Target, an ArsR family transcriptional regulator from a Candidatus Diapherotrites archaeon: MKQIPNSLFVEFLGDYPLIRVLDFLIENRIFDYSKKDICKYADVSWNTLEDFWDGLEKNGLVTHTRKVGKANMYKLNTANPMANQLIELDKALMKQAMDKLDEHEKVKIVARSH

Starting antibody Fv: VH: DVQLQESGPSLVKPSQTLSLTCSVTGDSLSINGVSWIRKFPGNRLEYMGYVILFGFTNYNPSLKSRISITRDTSKNQYYLDLNSVTTEDTATYYCANNNLDYWGQGTLVTVSA VL: DIVLTQSPATLSVTPGNSVSLSCRASQSVGSYLHWYQQKSHESPRLLIKYASTLESGIPSRFRGRGRGTRFRLSINSVETEDFGMYFCQQSYGNHPTFGGGTKLEIK

The two are predicted to dock like this:
């Protein structure tokens, strides 16, 4: 099965498990997820997630929301200034990519007309 | 395009701290973090760790007690400090972007009495 | 740590012949397996990312395949410029690890 192309966030910061998890939580920040779901959608093993999860909680980057059955649910803590700066970085990367395309397309059009 | 270059001493005595600098030039928005990798005699590569956004780091557990990777945001420079070196730390040291597709030239560091 | 085992350690080949290099992971890494070439006195050069995606500027004679724990790098019609070290590297685990390398040398 072929790899889905990485987001600009992952490409900029590096394709590490921590970054894949942050990328997923940022993109899906209005929803909460179990750690099992996060492993599945961010393509990270349980053992790898456990290596850094406590750090994410202690630094306040993720927050517990509710319990569904036996599963604890979590989401990106958008009350945390660090989380908001990560969101703004993601937005800035998207804007930069769109601006470069527009400039490149305009330059190509002008060059062809001469 | 991005270019990385390692600098620092080529000879370090045992028990001292090895300190290296990675200088990044080119499009600064394409680099927001650096990885350090070393190649031992015998061609074995070891990933040492990274620093990214706001100073987040991740270190190889085998080095965690001795390693520090830091960043100077004003100079676009990244630093590797490896404490308490021994002759087993003799290697060529590379810095690279975090996706490991842009590498510096490498700098040989010899640890010898 | 996820251990990557490369074989053979050394592979001797006459230019023009094709070769295949092996990388095995101690646990599944999915498709998070990358291949590098390192020639004498040069830095590592990324060849293949995510098991099978050819990096920009790399000749099409290089091909990667595999998933999970077993990966191969193939070089069709080896050229003299291809001699050197080849390393696999995984990015699935919390920190990357490299294989021990395969030396491709002239027969």
């Amino acid at each position: 099965m072929k790899q889905i192309p990485n987001s600009l966030f992952v490409e900029f910061l590096g394709d590490y498990p921590l970054i894949r998890v942050l990328d997923f939580l940022i993109e899906n920040r209005i929803f909460d997820y179990s750690k099992k779901d996060i492993c599945k959608y961010a393509d990270v093993s349980w053992n790898t997630l456990e290596d850094f999860w406590d750090g994410l909680e202690k630094n306040g980057l993720v927050t517990h929301t509710r319990k569904v059955g036996k599963a604890n649910m979590y989401k990106l803590n958008t009350a945390n200034p660090m989380a908001n700066q990560l969101i703004e970085l993601d937005k800035a990367l998207m804007k930069q990519a769109m601006d470069k395309l527009d400039e490149h397309e305009k330059v190509k059009i002008v060059a062809r007309s001469h | 395009d991005v270019q990385l270059q390692e600098s620092g001493p080529s000879l370090v005595k045992p028990s001292q701290t090895l300190s290296l600098t990675c200088s990044v030039t080119g499009d600064s928005l394409s680099i927001n973090g650096v990885s350090w990798i070393r190649k031992f005699p015998g061609n074995r590569l070891e990933y040492m760790g990274y620093v990214i956004l706001f100073g987040f780091t991740n270190y190889n557990p085998s080095l965690k007690s001795r390693i520090s990777i830091t960043r100077d945001t004003s100079k676009n420079q990244y630093y590797l400090d490896l404490n308490s070196v021994t002759t087993e730390d003799t290697a060529t040291y590379y810095c690279a972007n975090n996706n490991l597709d842009y590498w510096g030239q490498g700098t040989l560091v010899t640890v010898s009495a | 740590d996820i251990v990557l085992t490369q074989s053979p350690a050394t592979l001797s080949v006459t230019p023009g012949n094709s070769v295949s290099l092996s990388c095995r992971a101690s646990q599944s890494v999915g498709s998070y397996l990358h291949w590098y070439q390192q020639k004498s006195h040069e830095s590592p050069r990324l060849l293949i990312k995510y098991a099978s995606t050819l990096e920009s500027g790399i000749p099409s004679r290089f091909r990667g395949r595999g998933r999970g724990t077993r990966f191969r790098l193939s070089i069709n019609s080896v050229e003299t410029e291809d001699f050197g070290m080849y390393f696999c590297q995984q990015s699935y685990g919390n920190h990357p690890t490299f294989g021990g390398g395969t030396k491709l040398e002239i027969k």

Numbering is sequential along each chain; residues labelled heavy or light are the antibody's, and the rest are the target's. All structures and binding changes here are computational predictions, with nothing measured experimentally.

The site centres on target Tyr16, a loop residue surrounded by heavy Ser35, Tyr47, Tyr50 and Asn98 and light Pro96. Heavy CDR1 and CDR2 cover a hydrophobic helical surface that includes target Phe12, Leu13, Ile19 and Leu86, while heavy CDR3 hydrogen-bonds to the target backbone. The light chain faces the more polar target residues Asp15, Arg20 and Asp43. This design is the first template.

## Trial 1: heavy 31 and 98, light 92

Heavy Ile31 to Thr, heavy Asn98 to Asp and light Tyr92 to Gly are together expected to reduce affinity greatly. In the template, heavy Ile31 grazes Phe12, heavy Asn98 hydrogen-bonds to the Leu13 backbone, and light Tyr92 lies against Ser45. The variant cannot be placed reliably. Asp lacks the amide donor of Asn and Gly removes a whole ring, so either could contribute.

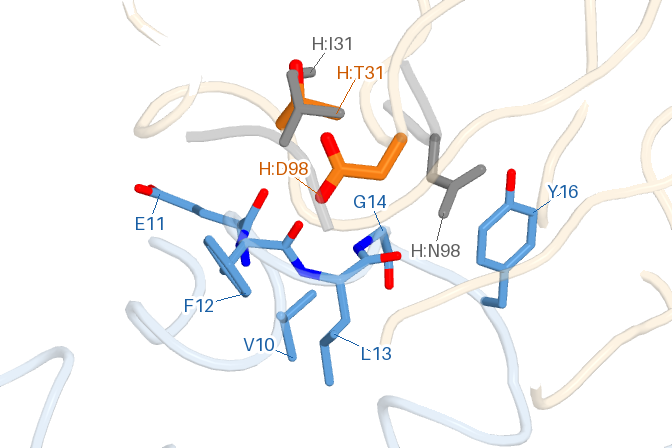
Heavy Asn98 to Asp and Ile31 to Thr, overlaid on the template pose near Phe12, Leu13 and Tyr16, with old side chains gray, new ones orange and target residues blue. Each close-up shows one of several predicted models, with close polar atoms joined by dashes; the text counts only contacts that most of the models share.

## Trial 2: heavy 32

Heavy Asn32 to Phe is expected to enhance affinity. Asn contacts Phe12, whereas the new ring also reaches Leu13, Leu89 and Leu93. An aromatic side chain probably covers this nonpolar patch better than a small amide. The variant becomes the template.

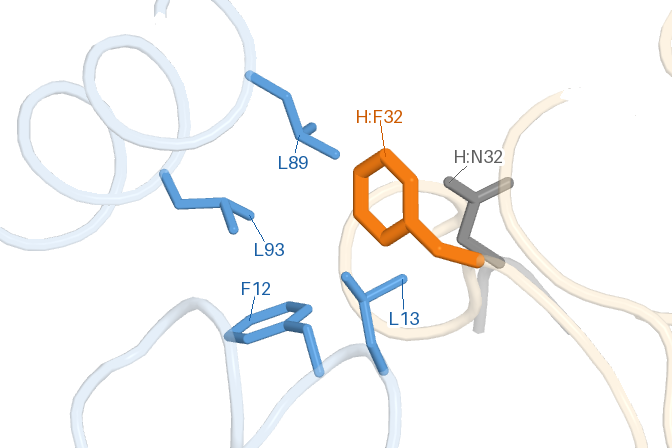
Heavy Asn32 to Phe, with target Phe12, Leu13, Leu89 and Leu93.

## Trial 3: light 92

For light Tyr92 to Phe, the predicted effect is neutral. Either ring rests against Ser45, suggesting that the hydroxyl adds little here. Light Ser31 gains contact with Met1 without evident benefit, and the template stays.

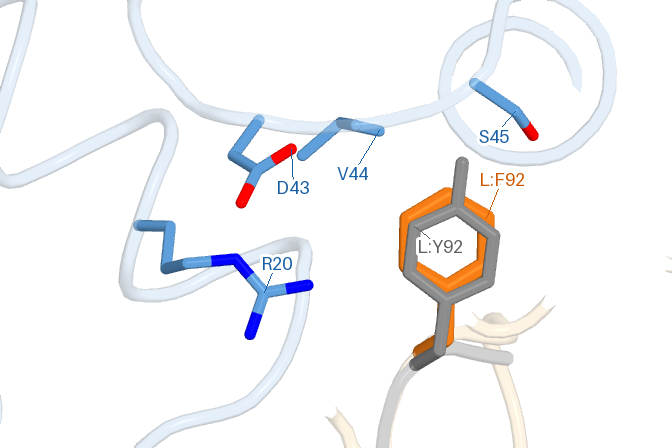
Light Tyr92 to Phe, with target Arg20, Asp43 and Ser45.

## Trial 4: light 31

Light Ser31 to Thr is expected to leave affinity about the same. Ser has no consistent partner, and Thr only brushes Met1, as might suit a position on the rim of the interface. The substitution is not kept.

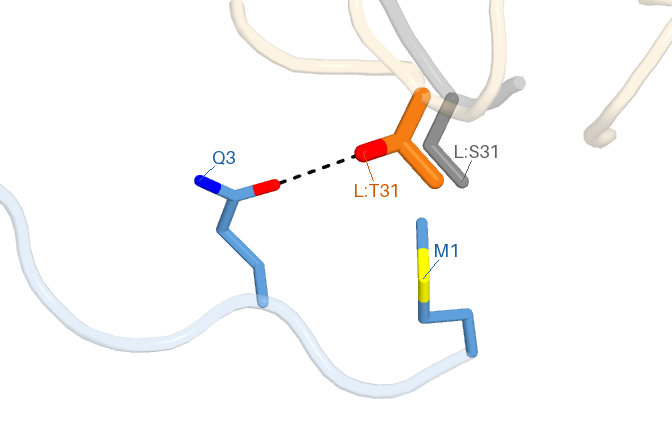
Light Ser31 to Thr, with target Met1 and Gln3.

## Trial 5: heavy 27 and 53, light 50

With heavy Asp27 to Glu, heavy Leu53 to Phe and light Tyr50 to Phe, the design underperforms badly in silico. In the template, heavy Asp27 forms a salt bridge with Lys100, heavy Leu53 meets Leu13 and Leu86, and light Tyr50 hydrogen-bonds to Asn6 and Asp15. Phe cannot supply those hydroxyl bonds, but the variant's placement is uncertain and the other substitutions may share the blame. None is retained.

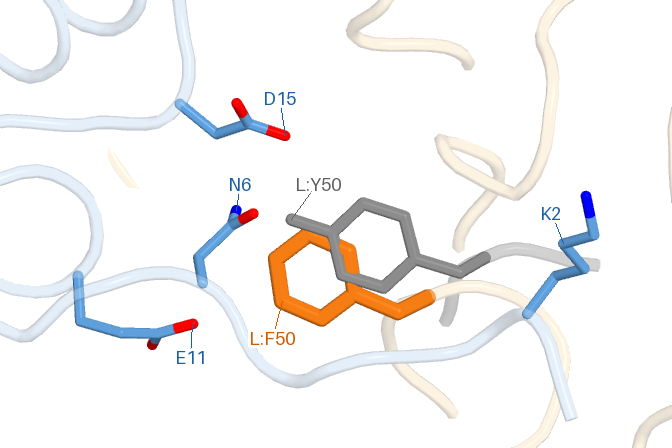
Light Tyr50 to Phe, with target Asn6, Glu11 and Asp15.

## Trial 6: heavy 99

Heavy Asn99 to His is expected to hurt severely. The template's Asn hydrogen-bonds to the backbone of Glu11 and Asp15, while the variant yields no dependable complex. The bulkier ring probably cannot reproduce the amide's geometry against the main chain. Asn stays.

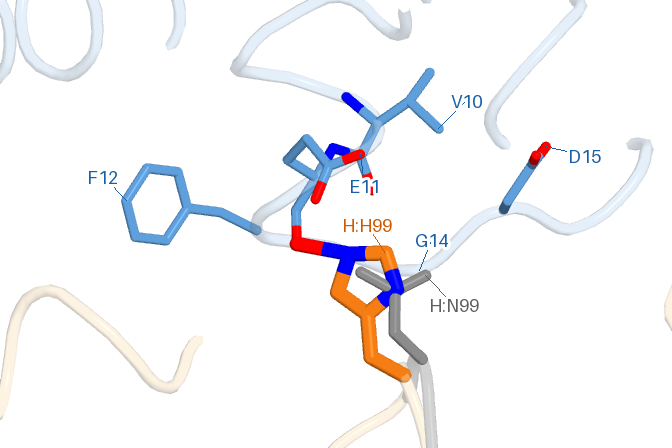
Heavy Asn99 to His, with target Glu11, Gly14 and Asp15.

## Trial 7: heavy 50 and 99, light 92

The variant combining heavy Tyr50 to Ile, heavy Asn99 to Lys and light Tyr92 to Asn is expected to be a weaker binder. Heavy Ile50 loses the contact with Tyr16, and heavy Lys99 keeps the backbone bond to Glu11 but not to Asp15. Light Asn92 trades Ser45 packing for hydrogen bonds to Arg20 and, through its backbone, Thr48. The losses around the central loop may outweigh these gains, and the template is unchanged.

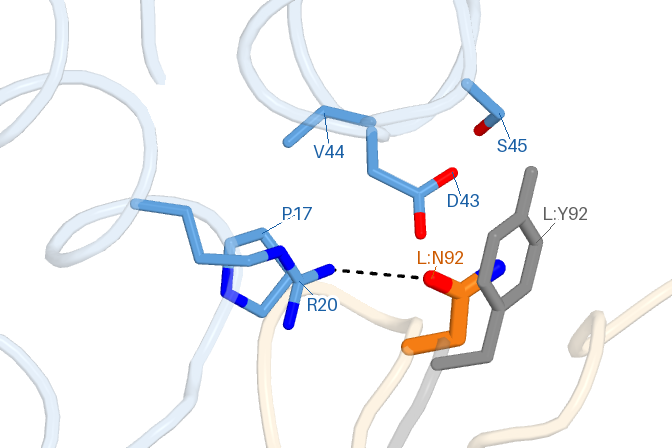
Light Tyr92 to Asn, with target Arg20, Asp43 and Ser45.

## Trial 8: light 92

Light Tyr92 to Lys performs on a par with the template in silico. Contact with Ser45 gives way to a salt bridge with Asp43 and a hydrogen bond to its backbone, while heavy Leu53 loses Leu13 and Leu86. These changes may cancel out. Lys is not carried forward.

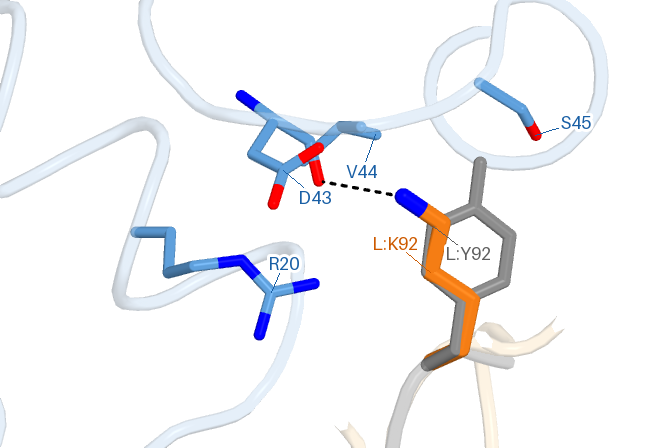
Light Tyr92 to Lys, with target Asp43, Val44 and Ser45.

## Trial 9: heavy 29, light 32

Heavy Leu29 to Phe with light Tyr32 to Gln has a strongly negative predicted effect. Heavy Leu29 only skims Phe12, Leu93 and Gln96, but light Tyr32 lies against Arg20 and Asp43 and hydrogen-bonds to the latter. Losing that ring is a plausible cause, although no reliable pose is available to show it. Both substitutions are dropped.

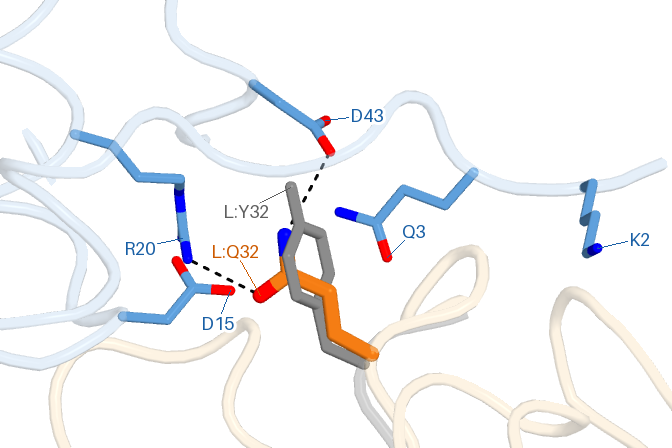
Light Tyr32 to Gln, with target Asp15, Arg20 and Asp43.

## Trial 10: heavy 30, light 32

Heavy Ser30 to Leu and light Tyr32 to Ser are expected to reduce affinity sharply. Heavy Ser30 contacts Phe12 in the template; the variant's contacts cannot be assigned. Light Ser32 is probably too short to span Arg20 and Asp43. This again points to the tyrosine, though neither trial changes it alone. The template stands.

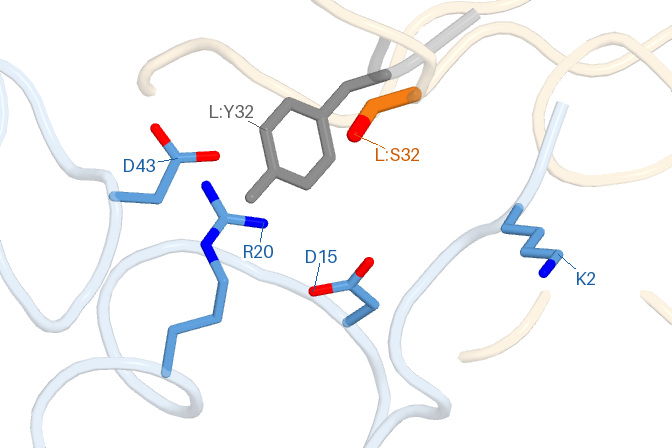
Light Tyr32 to Ser, with target Asp15, Arg20 and Asp43.

## Trial 11: heavy 54, light 94

With heavy Phe54 to Ile and light Asn94 to His, the design outperforms the template in silico. Heavy Ile54 keeps Leu86 but gives up Met82 and Gln85. Light His94 settles against Asp51 and Phe52, which Asn only grazes. Elsewhere, heavy Ile52 gains Leu13 and heavy Phe56 gains Leu22, while heavy Leu53 loses its leucine contacts. Fuller packing by the His ring may help, but the substitutions' effects cannot be separated. Both enter the template.

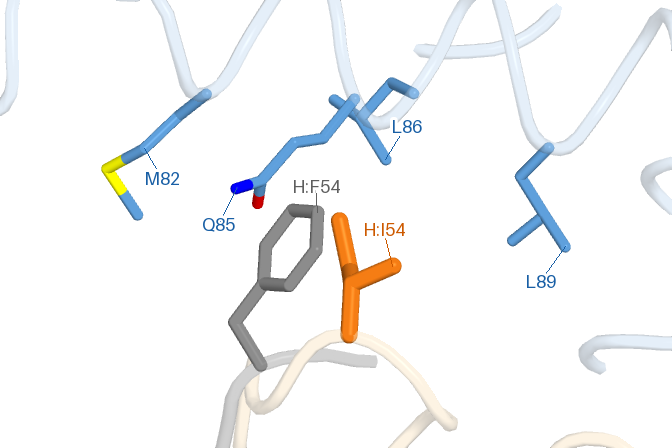
Heavy Phe54 to Ile, with target Met82, Gln85 and Leu86.

## Trial 12: heavy 30 and 35

Heavy Ser30 to Arg and heavy Ser35 to Arg are expected to hurt greatly. The serines lightly touch Phe12 and Tyr16, respectively, and the variant has no trustworthy placement. Heavy position 35 lines the pocket around Tyr16, where a long, charged side chain may not fit. Both serines remain.

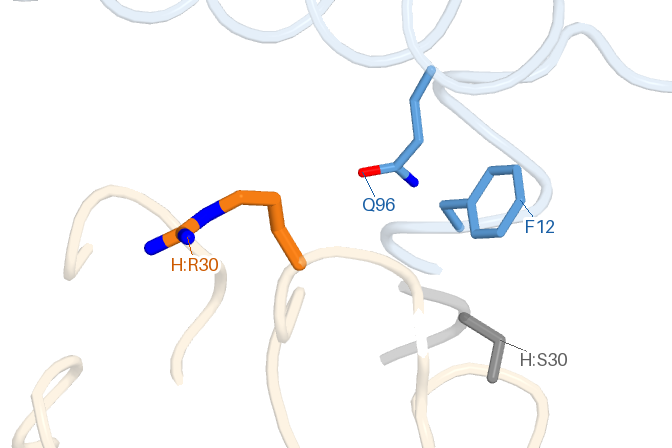
Heavy Ser30 to Arg, overlaid on the template pose, with target Phe12 and Gln96.

## Trial 13: heavy 50

Heavy Tyr50 to Pro is expected to give a much weaker binder. Tyr presses against Tyr16, whereas Pro makes no lasting target contact. Heavy Phe32 and Ile52 also lose Leu13, and heavy Phe56 shifts from Leu22 to Gly55, Leu56 and Asn59. Removing the large ring may leave the central pocket underfilled. The template is kept.

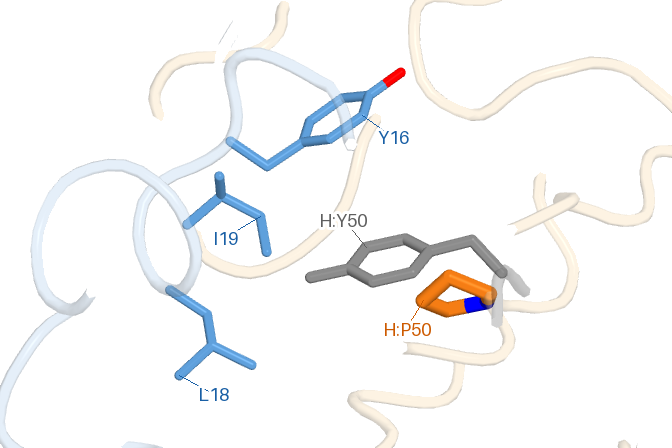
Heavy Tyr50 to Pro, with target Tyr16, Leu18 and Ile19.

## Trial 14: heavy 32 and 52

For heavy Phe32 to Tyr with heavy Ile52 to Tyr, the predicted effect is strongly negative. Heavy Tyr32 retains most of the Phe contacts but loses Leu93. Heavy Tyr52 still meets Leu13 and Ile19 and adds a hydrogen bond to the Leu13 backbone, while heavy Asn98 loses its own bond there. Added bulk and polarity may disturb this hydrophobic patch. Neither substitution is adopted.

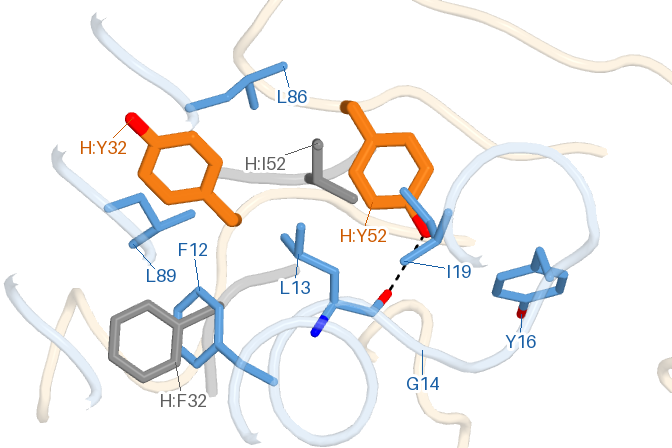
Heavy Phe32 to Tyr and Ile52 to Tyr, with target Phe12, Leu13, Ile19 and Leu89.

## Trial 15: heavy 50, light 30 and 91

Heavy Tyr50 to Pro, light Gly30 to Arg and light Ser91 to Arg are together expected to enhance affinity. Light Arg30 forms a salt bridge with Asp43, where Gly has no steady contact. Light Arg91 keeps the serine's packing against Tyr16 and adds hydrogen bonds to that residue, to the Asp15 backbone and, through its own backbone, to Arg20. Heavy Pro50 now touches Tyr16, and heavy Ser35 and Tyr47 hydrogen-bond to it, although heavy Phe32 loses Leu89 and Leu93.

Since Pro alone is predicted to hurt, one or both arginines appear to compensate. Light Arg91 may use space vacated by heavy Tyr50, but the arginines are not tested separately. The variant becomes the template.

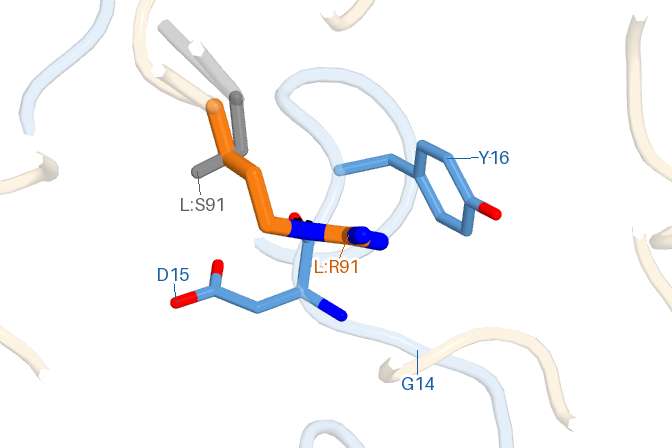
Light Ser91 to Arg, with target Gly14, Asp15 and Tyr16.

## The resulting design

The best design comes from trial 15 and is expected to be a much stronger binder than the start, with a confidently predicted interface. It carries heavy Asn32 to Phe, Tyr50 to Pro and Phe54 to Ile, and light Gly30 to Arg, Ser91 to Arg and Asn94 to His.

Final sequence: VH: DVQLQESGPSLVKPSQTLSLTCSVTGDSLSIFGVSWIRKFPGNRLEYMGPVILIGFTNYNPSLKSRISITRDTSKNQYYLDLNSVTTEDTATYYCANNNLDYWGQGTLVTVSA VL: DIVLTQSPATLSVTPGNSVSLSCRASQSVRSYLHWYQQKSHESPRLLIKYASTLESGIPSRFRGRGRGTRFRLSINSVETEDFGMYFCQQRYGHHPTFGGGTKLEIK

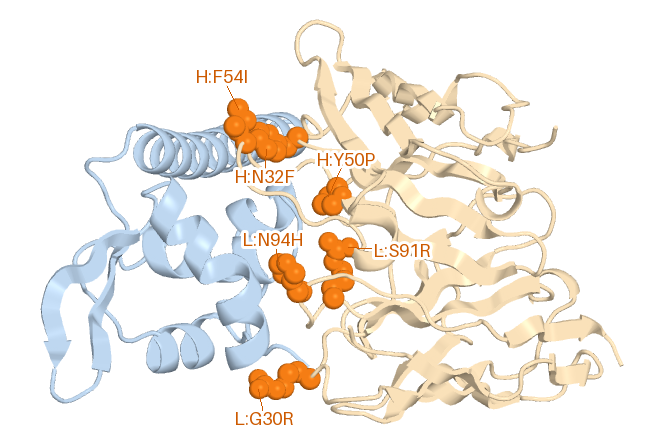
The final complex, with the target pale blue, the antibody pale orange and side chains that differ from the start as orange spheres.

## What the target wants

The predictions favor a snug pocket around target Tyr16, with hydrogen bonds from heavy Ser35 and Tyr47 and a large side chain beside it: heavy Tyr50, or light Arg91 in the combination with heavy Pro50 and light Arg30. Compact amides at heavy 98 and 99 suit the adjacent target backbone.

On the hydrophobic side, Phe at heavy 32 is the clearest individual gain, with heavy Ile52 and Phe56 providing further nonpolar cover. On the polar side, the favored design keeps tyrosines at light 32 and 50 for target Asp43 and Asp15, and adds a positive charge at light 30. Light His94 and heavy Ile54 are supported only as a pair. Light 31 tolerates Thr, and light 92 tolerates Phe or Lys.

The predictions argue against His at heavy 99 and against Pro at heavy 50 without compensation. Less directly, the combined substitutions warn against crowding heavy 35, placing tyrosines at heavy 32 and 52, or replacing light Tyr32 or Tyr50.